# Side-chain requirements for a minibinder to a 2'-5' RNA ligase family protein

A site that mixes charged and greasy groups poses a chemical problem: a binder must cover the nonpolar surface while compensating every polar group it strips of water. The site studied here, on a 2'-5' RNA ligase family protein from *Mucilaginibacter*, placed lysines and arginines among aromatic and aliphatic side chains. All binding outcomes and structures described here came from computation, and none was measured.

Target sequence: MLKNKDVLFILEPSDTLKQKVAAMKTEVANTIGAYESRYSKAHITLWDAANLSPYLIDHLISVNEKYVRAIRPQTLVAGGLNSFSEKFPYTVFIPLEETSTIDKWFNELYNAIKQKKRTPHITIAKGLQLEQRHSIFRLFTDLKINESFTPNGITVLVRDTFDHNSHWKPHKTLYFNQ

Starting binder sequence: MKITKKTYKEFKRKLREWRRRKGGPPDDYDDDDDLDDDDDEFSPMDAEVIAHSGNLEEARKILKE

The predicted pose of the binder on its target:
């Protein structure tokens, strides 16, 4: 009997941006101590679900794959630092540059996977108290991140829902129009 | 028992808490915490997930351990 899995659909940033985010997370931890998402790798989450059968996962991938393949790759630009300031506990993140072209592209992307559009972002830290958020913004006052990258598709990650030792593992990439 | 967007979101949060309580490794990818919108409607893909998920009672029993 196959075990149920949690699922993530993500966009992967460049290796350069992943390294910069890992370094930022180290500096945050050195400043505020242990925090939620300390060891999370840089990514942009498009969709998540928990406790799905492997059959349903493969079905959803099959249905979405043809619509995702019709999307042309789009260069994205990550830079700056922002927060979802109206939602406690606080999240600090690197936003994506917003242009009409990038906004339209994300509309296409979310339509292909039948999801409501969300603010795309790369999380630096979440679960924060107000003073921790202030400390992080002070730490990165002179932040110079401005990184472009072009994802080739949606990376689908899975993990066993009820194996508390499981890690997220790549399951499939839904490639954009090559 | 009917699954709502609120109860499914709470279930996902309890899964994360359960993993931490059991001593699992730190997460190497975050789940999406920007799902804190006030919209009660499932997207079409989330609705399909819920329709095929059955009931959460067995999962909840595991989480209590």
């Amino acid at each position: 009997m196959l075990k149920n899995k949690d699922v993530l659909f993500i966009l992967e940033p460049s290796d350069t941006l992943k390294q910069k985010v890992a370094a930022m997370k180290t500096e945050v931890a050195n400043t505020i101590g242990a925090y939620e998402s300390r060891y999370s790798k840089a990514h942009i989450t498009l969709w998540d679900a928990a406790n799905l059968s492997p059959y349903l996962i493969d079905h959803l991938i099959s249905v979405n794959e043809k619509y995702v393949r019709a999307i042309r790759p789009q260069t994205l630009v990550a830079g700056g630092l922002n927060s979802f300031s109206e939602k406690f506990p606080y999240t600090v993140f690197i936003p994506l540059e917003e242009t009409s072209t990038i906004d339209k592209w994300f509309n296409e992307l979310y339509n292909a996977i039948k999801q409501k559009k969300r603010t795309p972002h790369i999380t630096i830290a979440k679960g924060l108290q107000l003073e921790q958020r202030h400390s992080i913004f002070r730490l990165f006052t002179d932040l110079k991140i401005n990184e472009s990258f072009t994802p080739n598709g949606i990376t689908v990650l899975v993990r066993d829902t009820f194996d508390h030792n499981s890690h997220w593992k790549p399951h499939k990439t839904l490639y954009f129009n090559q | 028992m009917k699954i709502t967007k609120k109860t499914y979101k709470e279930f996902k949060r309890k899964l994360r808490e359960w993993r931490r309580r059991k001593g699992g490794p730190p997460d190497d990818y975050d789940d999406d915490d920007d799902l804190d919108d006030d919209d009660d409607e499932f997207s079409p893909m989330d609705a399909e997930v819920i329709a095929h998920s059955g009931n959460l009672e067995e999962a909840r029993k595991i989480l209590k351990e």

The 65-residue binder had three helices, with a long acidic loop between the first two. Each trial mutated the best design so far and was compared with it.

## Helix 1 and the acidic loop

Trial 1 combined Y8→W in helix 1 with D30→E in the loop, and predicted affinity increased. The tryptophan gave up the tyrosine's hydrogen bond to the backbone of target A50 and only grazed A49 and A50. The longer glutamate kept a hydrogen bond to target S40 and added one to S37, while binder D33 gained a salt bridge to target K126. Neither mutation could be credited alone, and both were carried forward.

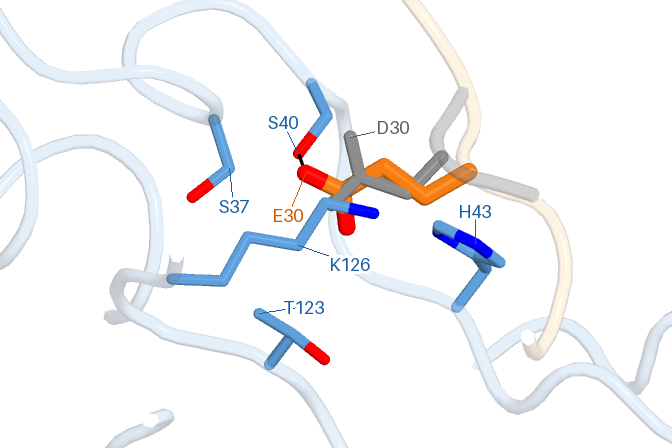
D30→E with target S37, S40, H43, T123 and K126; in close-ups the old side chain is gray, the new one orange and the target's residues blue. Here and below, any dashes link polar atoms that lie close in one sampled model; only those that persist from model to model count as bonds in the text.

Trial 2, D36→E in the loop, left predicted affinity essentially unchanged. Both acids merely brushed target K87, so the extra methylene apparently offered nothing. D36 stayed.

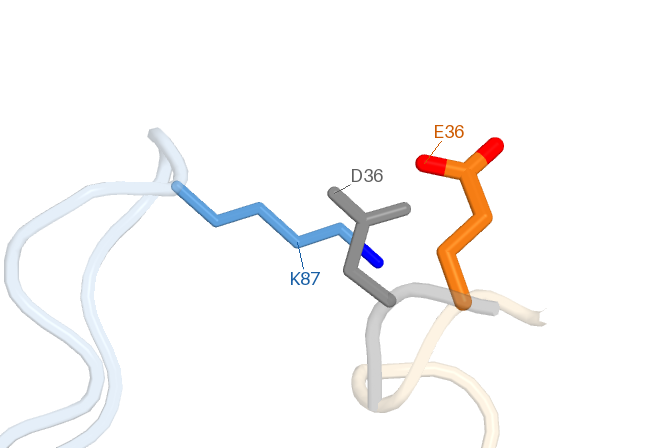
D36→E beside target K87.

## The helical faces and adjoining loop

In trial 3, M45→D in helix 2 and L63→I in helix 3 decreased predicted affinity and were dropped. The methionine had nestled among target F9, W47, L60, I113 and K114, whereas aspartate touched only K114. Isoleucine preserved the contact with target F162. A short, charged group in a greasy pocket was the likelier cause, though it was not tested alone.

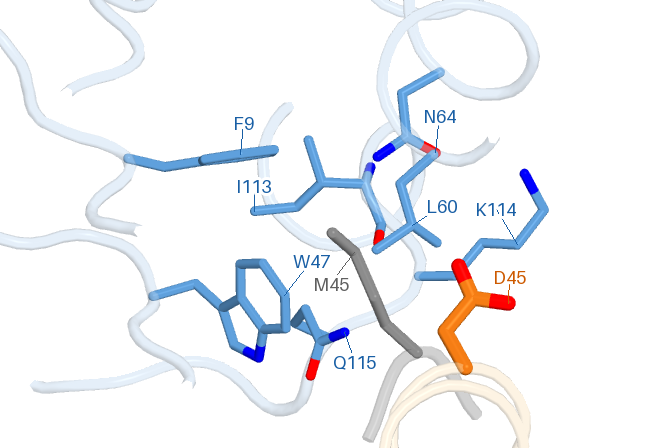
M45→D with target F9, W47, L60, N64, I113, K114 and Q115.

Predicted affinity decreased with trial 4, which paired L35→V in the loop with H52→F in helix 2. The shorter valine retained target F84 and R118 but no longer reached H121, and binder D37 lost a salt bridge to R118. Phenylalanine rested on target L56 as histidine had. Reduced reach at position 35 was a plausible but unisolated cause, and neither mutation was kept.

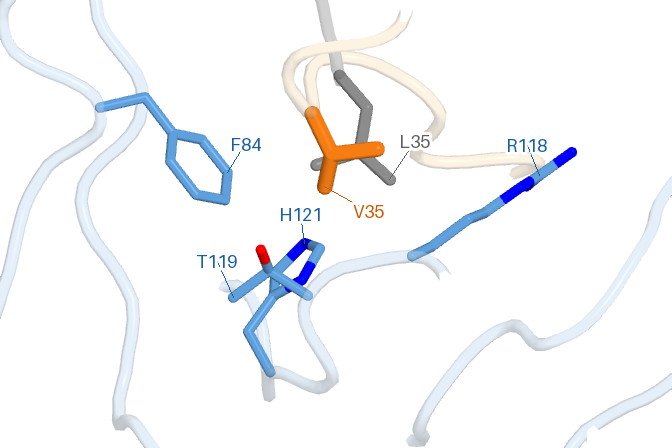
L35→V with target F84, R118, T119 and H121.

Trial 5 introduced S53→M in helix 2 and increased predicted affinity. Serine had made no lasting contact, but methionine lay against target N51, and binder W8 settled onto neighbouring A50. The long, flexible side chain probably covered surface that serine could not reach. This became the best design so far.

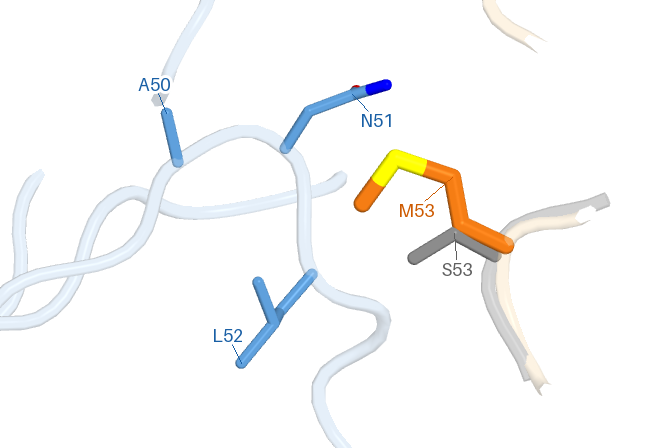
S53→M with target A50, N51 and L52.

## The central loop and its flanking contacts

With E30→A in trial 6, predicted affinity held steady. Alanine lost the glutamate's side-chain hydrogen bonds and its contact with target K126, but still touched S37 and bonded to S40 through its backbone. New hydrogen bonds from binder D27 and D31 may have compensated. E30 was retained, although its carboxylate appeared dispensable.

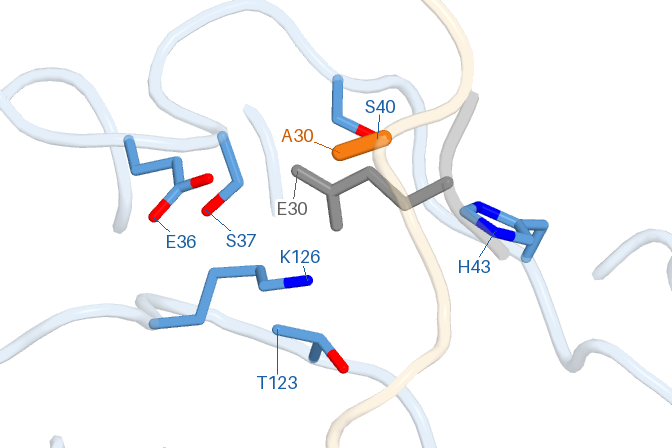
E30→A with target E36, S37, S40, H43, T123 and K126.

Trial 7 joined D34→N in the loop to M53→H, and predicted affinity decreased. Asparagine kept the hydrogen bond to target T91 but lost the packing there and a backbone bond to K87. Histidine stayed against target N51 and added hydrogen bonds to the backbone of A50 and N51. These new bonds did not rescue the pair, which was discarded without showing which mutation was responsible.

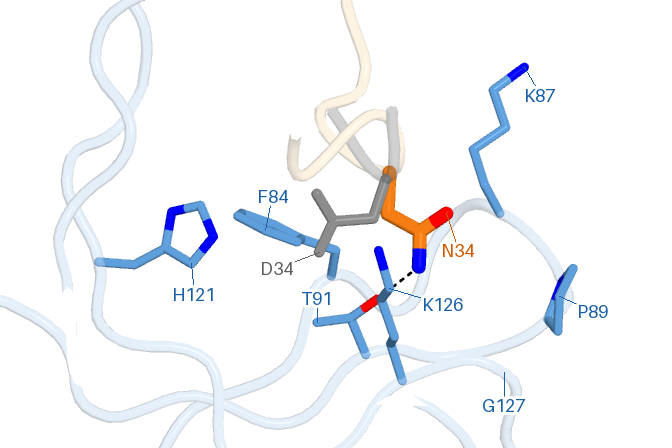
D34→N with target F84, K87, P89, T91, H121, K126 and G127.

The loop mutations D27→S and E30→I, in trial 8, made little difference to predicted affinity. Serine exchanged a salt bridge to target R159 and a backbone bond to S40 for a hydrogen bond to W168. Isoleucine covered target S37, S40 and K126 much as glutamate had, again suggesting that position 30 needed no charge. Neither was adopted.

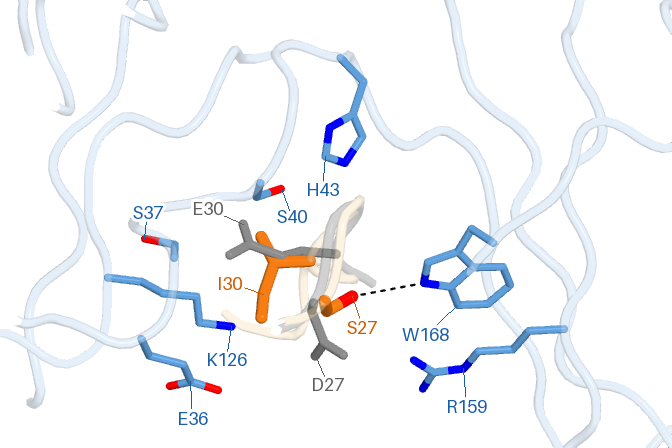
E30→I and D27→S with target E36, S37, S40, H43, K126, R159 and W168.

Trial 9 lengthened a loop acid, D33→E, with no appreciable change in predicted affinity. The salt bridge to target K126 and the backbone bond to K87 gave way to glancing contacts with R118 and K126. An exposed ion pair competes with water, which may explain why its loss cost so little. D33 remained.

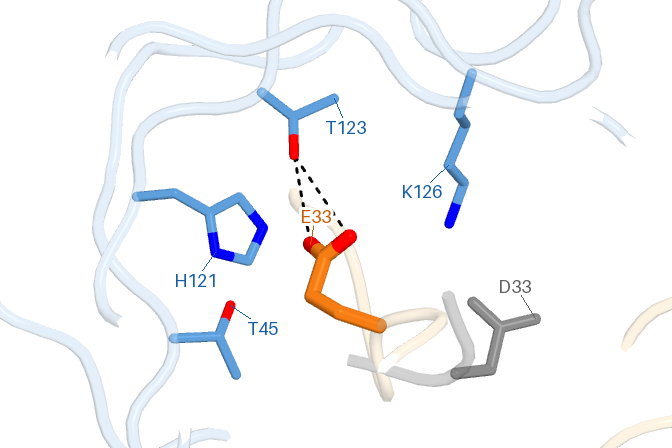
D33→E with target T45, H121, T123 and K126.

Predicted affinity stayed level after D36→L in trial 10, and the mutation was set aside. Aspartate had leaned on target K87, while leucine leaned on R118. Together with the earlier glutamate, this suggested a position indifferent to charge.

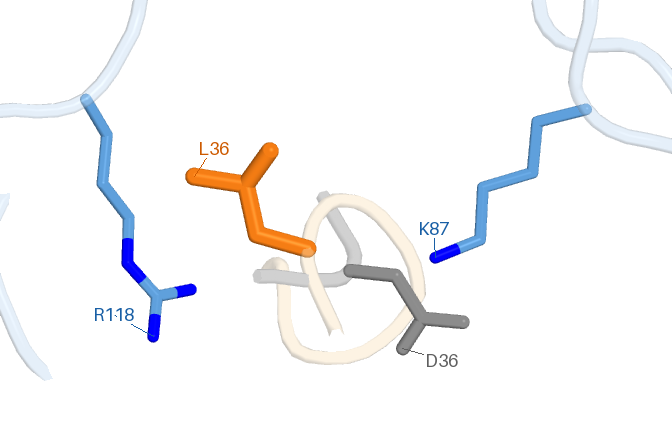
D36→L with target K87 and R118.

Trial 11, D27→P, also left predicted affinity about where it was. Proline, which has neither a charge nor a backbone NH, lost the bonds to target R159 and S40 and only skimmed that region. Binder E30 gained a salt bridge to target K126, perhaps offsetting the loss. Proline was not kept.

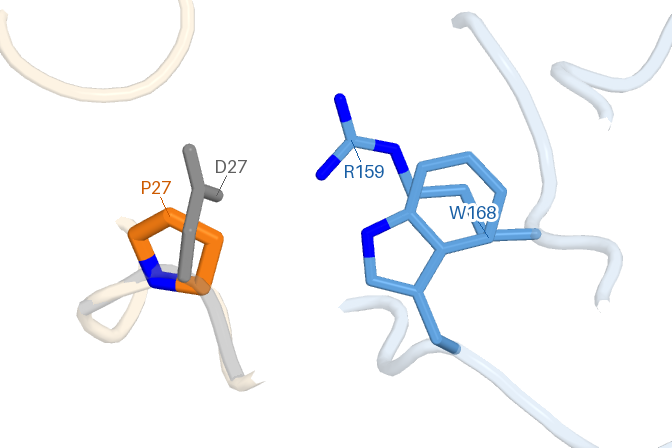
D27→P with target R159 and W168.

In trial 12, Y29→M in the loop and D46→E in helix 2 decreased predicted affinity sharply. The tyrosine had fitted among target I10, K41, H43, L157 and W168, and methionine retained only K41. Glutamate preserved the hydrogen bond to target W47, although neighbouring binder M45 lost its hold on F9 and K114. Removing the broad aromatic ring probably mattered most, but a disturbance of helix 2 could not be excluded. Both mutations were rejected.

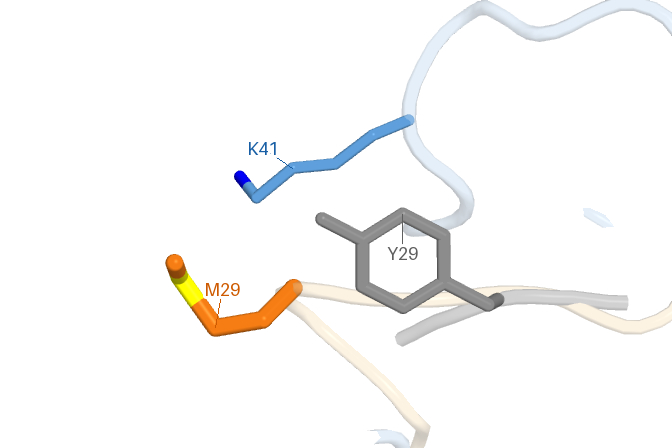
Y29→M with target K41, the old binder laid onto the new pose.

Trial 13 tested D27→S alone, and predicted affinity was essentially unaltered. Serine again bonded to target W168 in place of R159 and S40. The aspartate stayed, but the serine and proline results both implied that its salt bridge was optional.

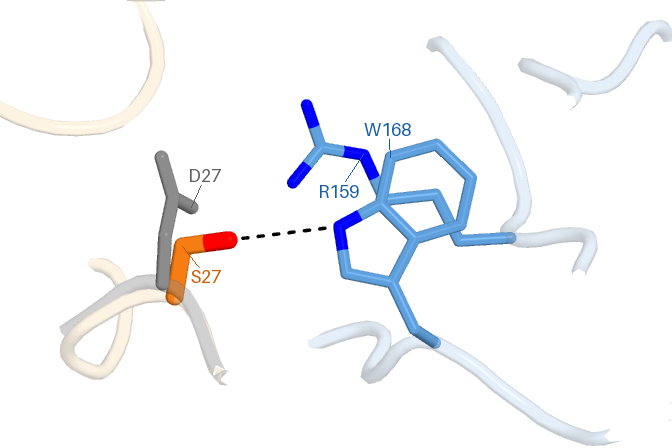
D27→S with target R159 and W168.

For D28→V, in trial 14, predicted affinity neither increased nor decreased noticeably. Valine lost the salt bridge to target K41 and the contact with W168, yet kept the backbone-to-backbone hydrogen bond with K41. The main chain may therefore have mattered more than the side chain here. D28 was left in place.

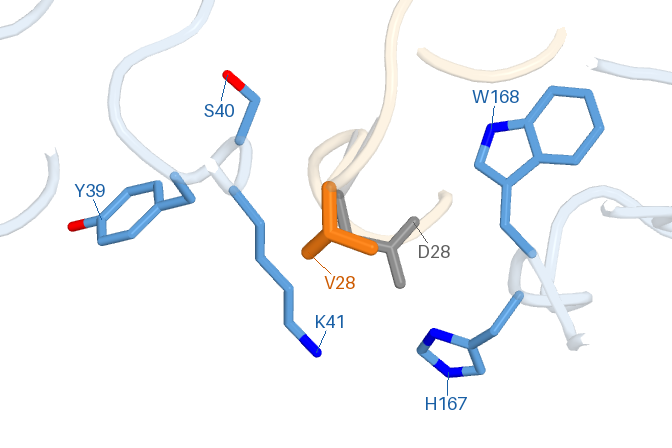
D28→V with target Y39, S40, K41, H167 and W168.

## Around the target loop bearing F162

Trial 15 made L56→G in the binder's loop between helices 2 and 3; predicted affinity decreased, and leucine was retained. It had only grazed target N51, and glycine made no steady contact, so direct interactions explained little. Binder L63 also lost contact with target F162 while E58 gained it, suggesting that a more flexible loop let helix 3 shift.

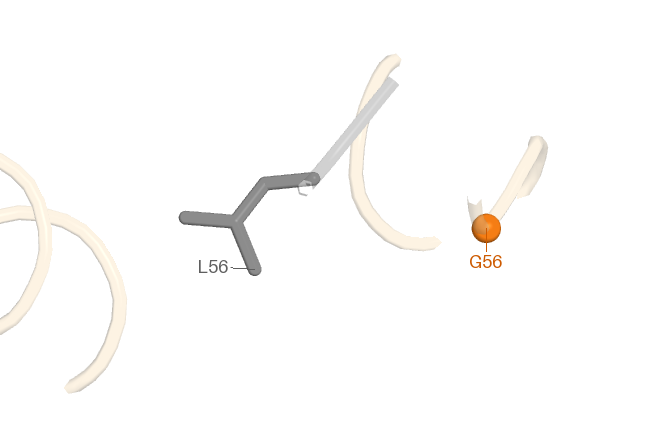
Binder L56→G, the old binder laid onto the new pose, with no target residue close enough to be drawn.

A59→F in helix 3 decreased predicted affinity in trial 16. Alanine had sat against target F162, but the larger ring found no stable contact, and binder L63 lost F162 as well, although L15 and E58 gained it. The space probably suited only a small side chain, and A59 was kept.

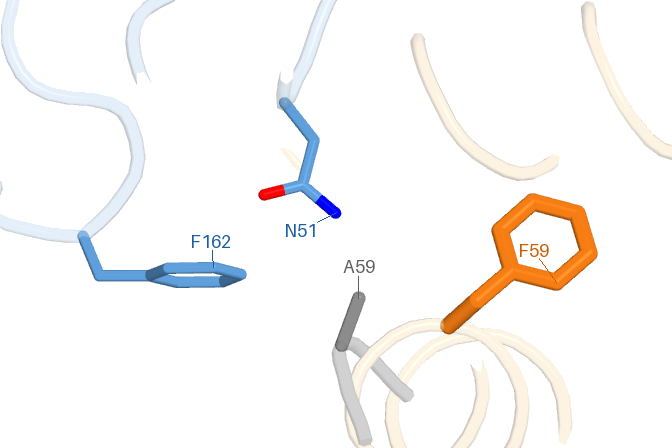
A59→F with target N51 and F162.

Trial 17, R19→A in helix 1, produced a large decrease in predicted affinity. Arginine had hydrogen-bonded to the backbone of target D160, T161, D163 and S166 and to the S166 side chain, whereas alanine only touched H164. A guanidinium group can donate hydrogen bonds in several directions, and this network evidently outweighed any repulsion from nearby target R159. R19 stayed.

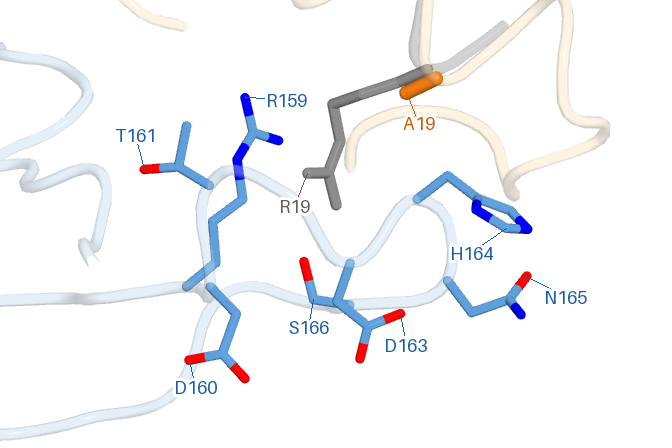
R19→A with target R159, D160, T161, D163, H164, N165 and S166.

## The loop beside target K126 and K116

Trial 18 paired D33→E with F42→W, and predicted affinity was little changed. This time the glutamate kept the salt bridge to target K126, but it lay near the like charge of target E36. Tryptophan, like phenylalanine, hardly met target K116, so its extra surface seemed to go unused. Neither was carried forward.

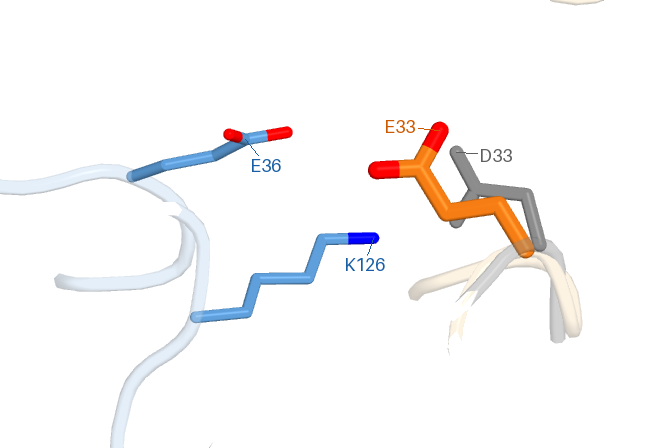
D33→E with target E36 and K126.

## What the target wants from a binder

The best design overall came from trial 5 and carried Y8→W, D30→E and S53→M. Its predicted affinity was greatly increased over the start, and its interface was modelled with confidence.

Final binder sequence: MKITKKTWKEFKRKLREWRRRKGGPPDDYEDDDDLDDDDDEFSPMDAEVIAHMGNLEEARKILKE

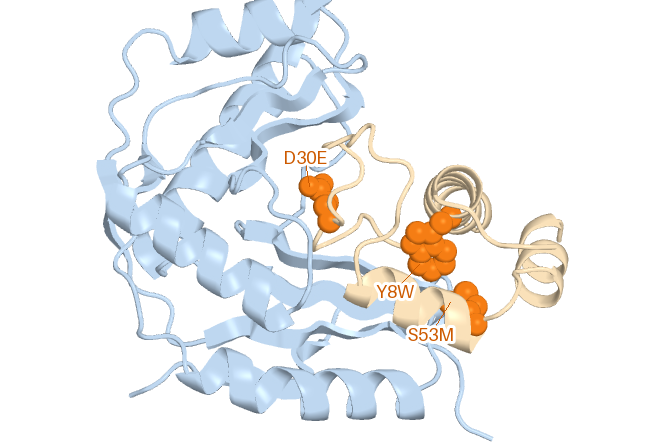
The final complex, with the target pale blue, the binder pale orange and the side chains that differ from the start as orange spheres.

The predictions favored arginine at binder position 19, bonding to the target backbone between D160 and S166. They also favored methionine at 53 against target N51, a small residue at 59 against target F162, and leucine over glycine at 56. Paired mutations pointed, less certainly, to an aromatic ring at 29 among target I10, H43, L157 and W168, a long nonpolar side chain at 45 beside target F9 and W47, and leucine at 35.

Binder positions 27, 28, 30 and 36 tolerated the loss of their charge, and 33 accepted either acid, so individual loop salt bridges seemed to contribute little. The changes to avoid, on these predictions, were truncating R19, putting bulk at 59 or glycine at 56, and probably removing the ring at 29 or placing a charge at 45.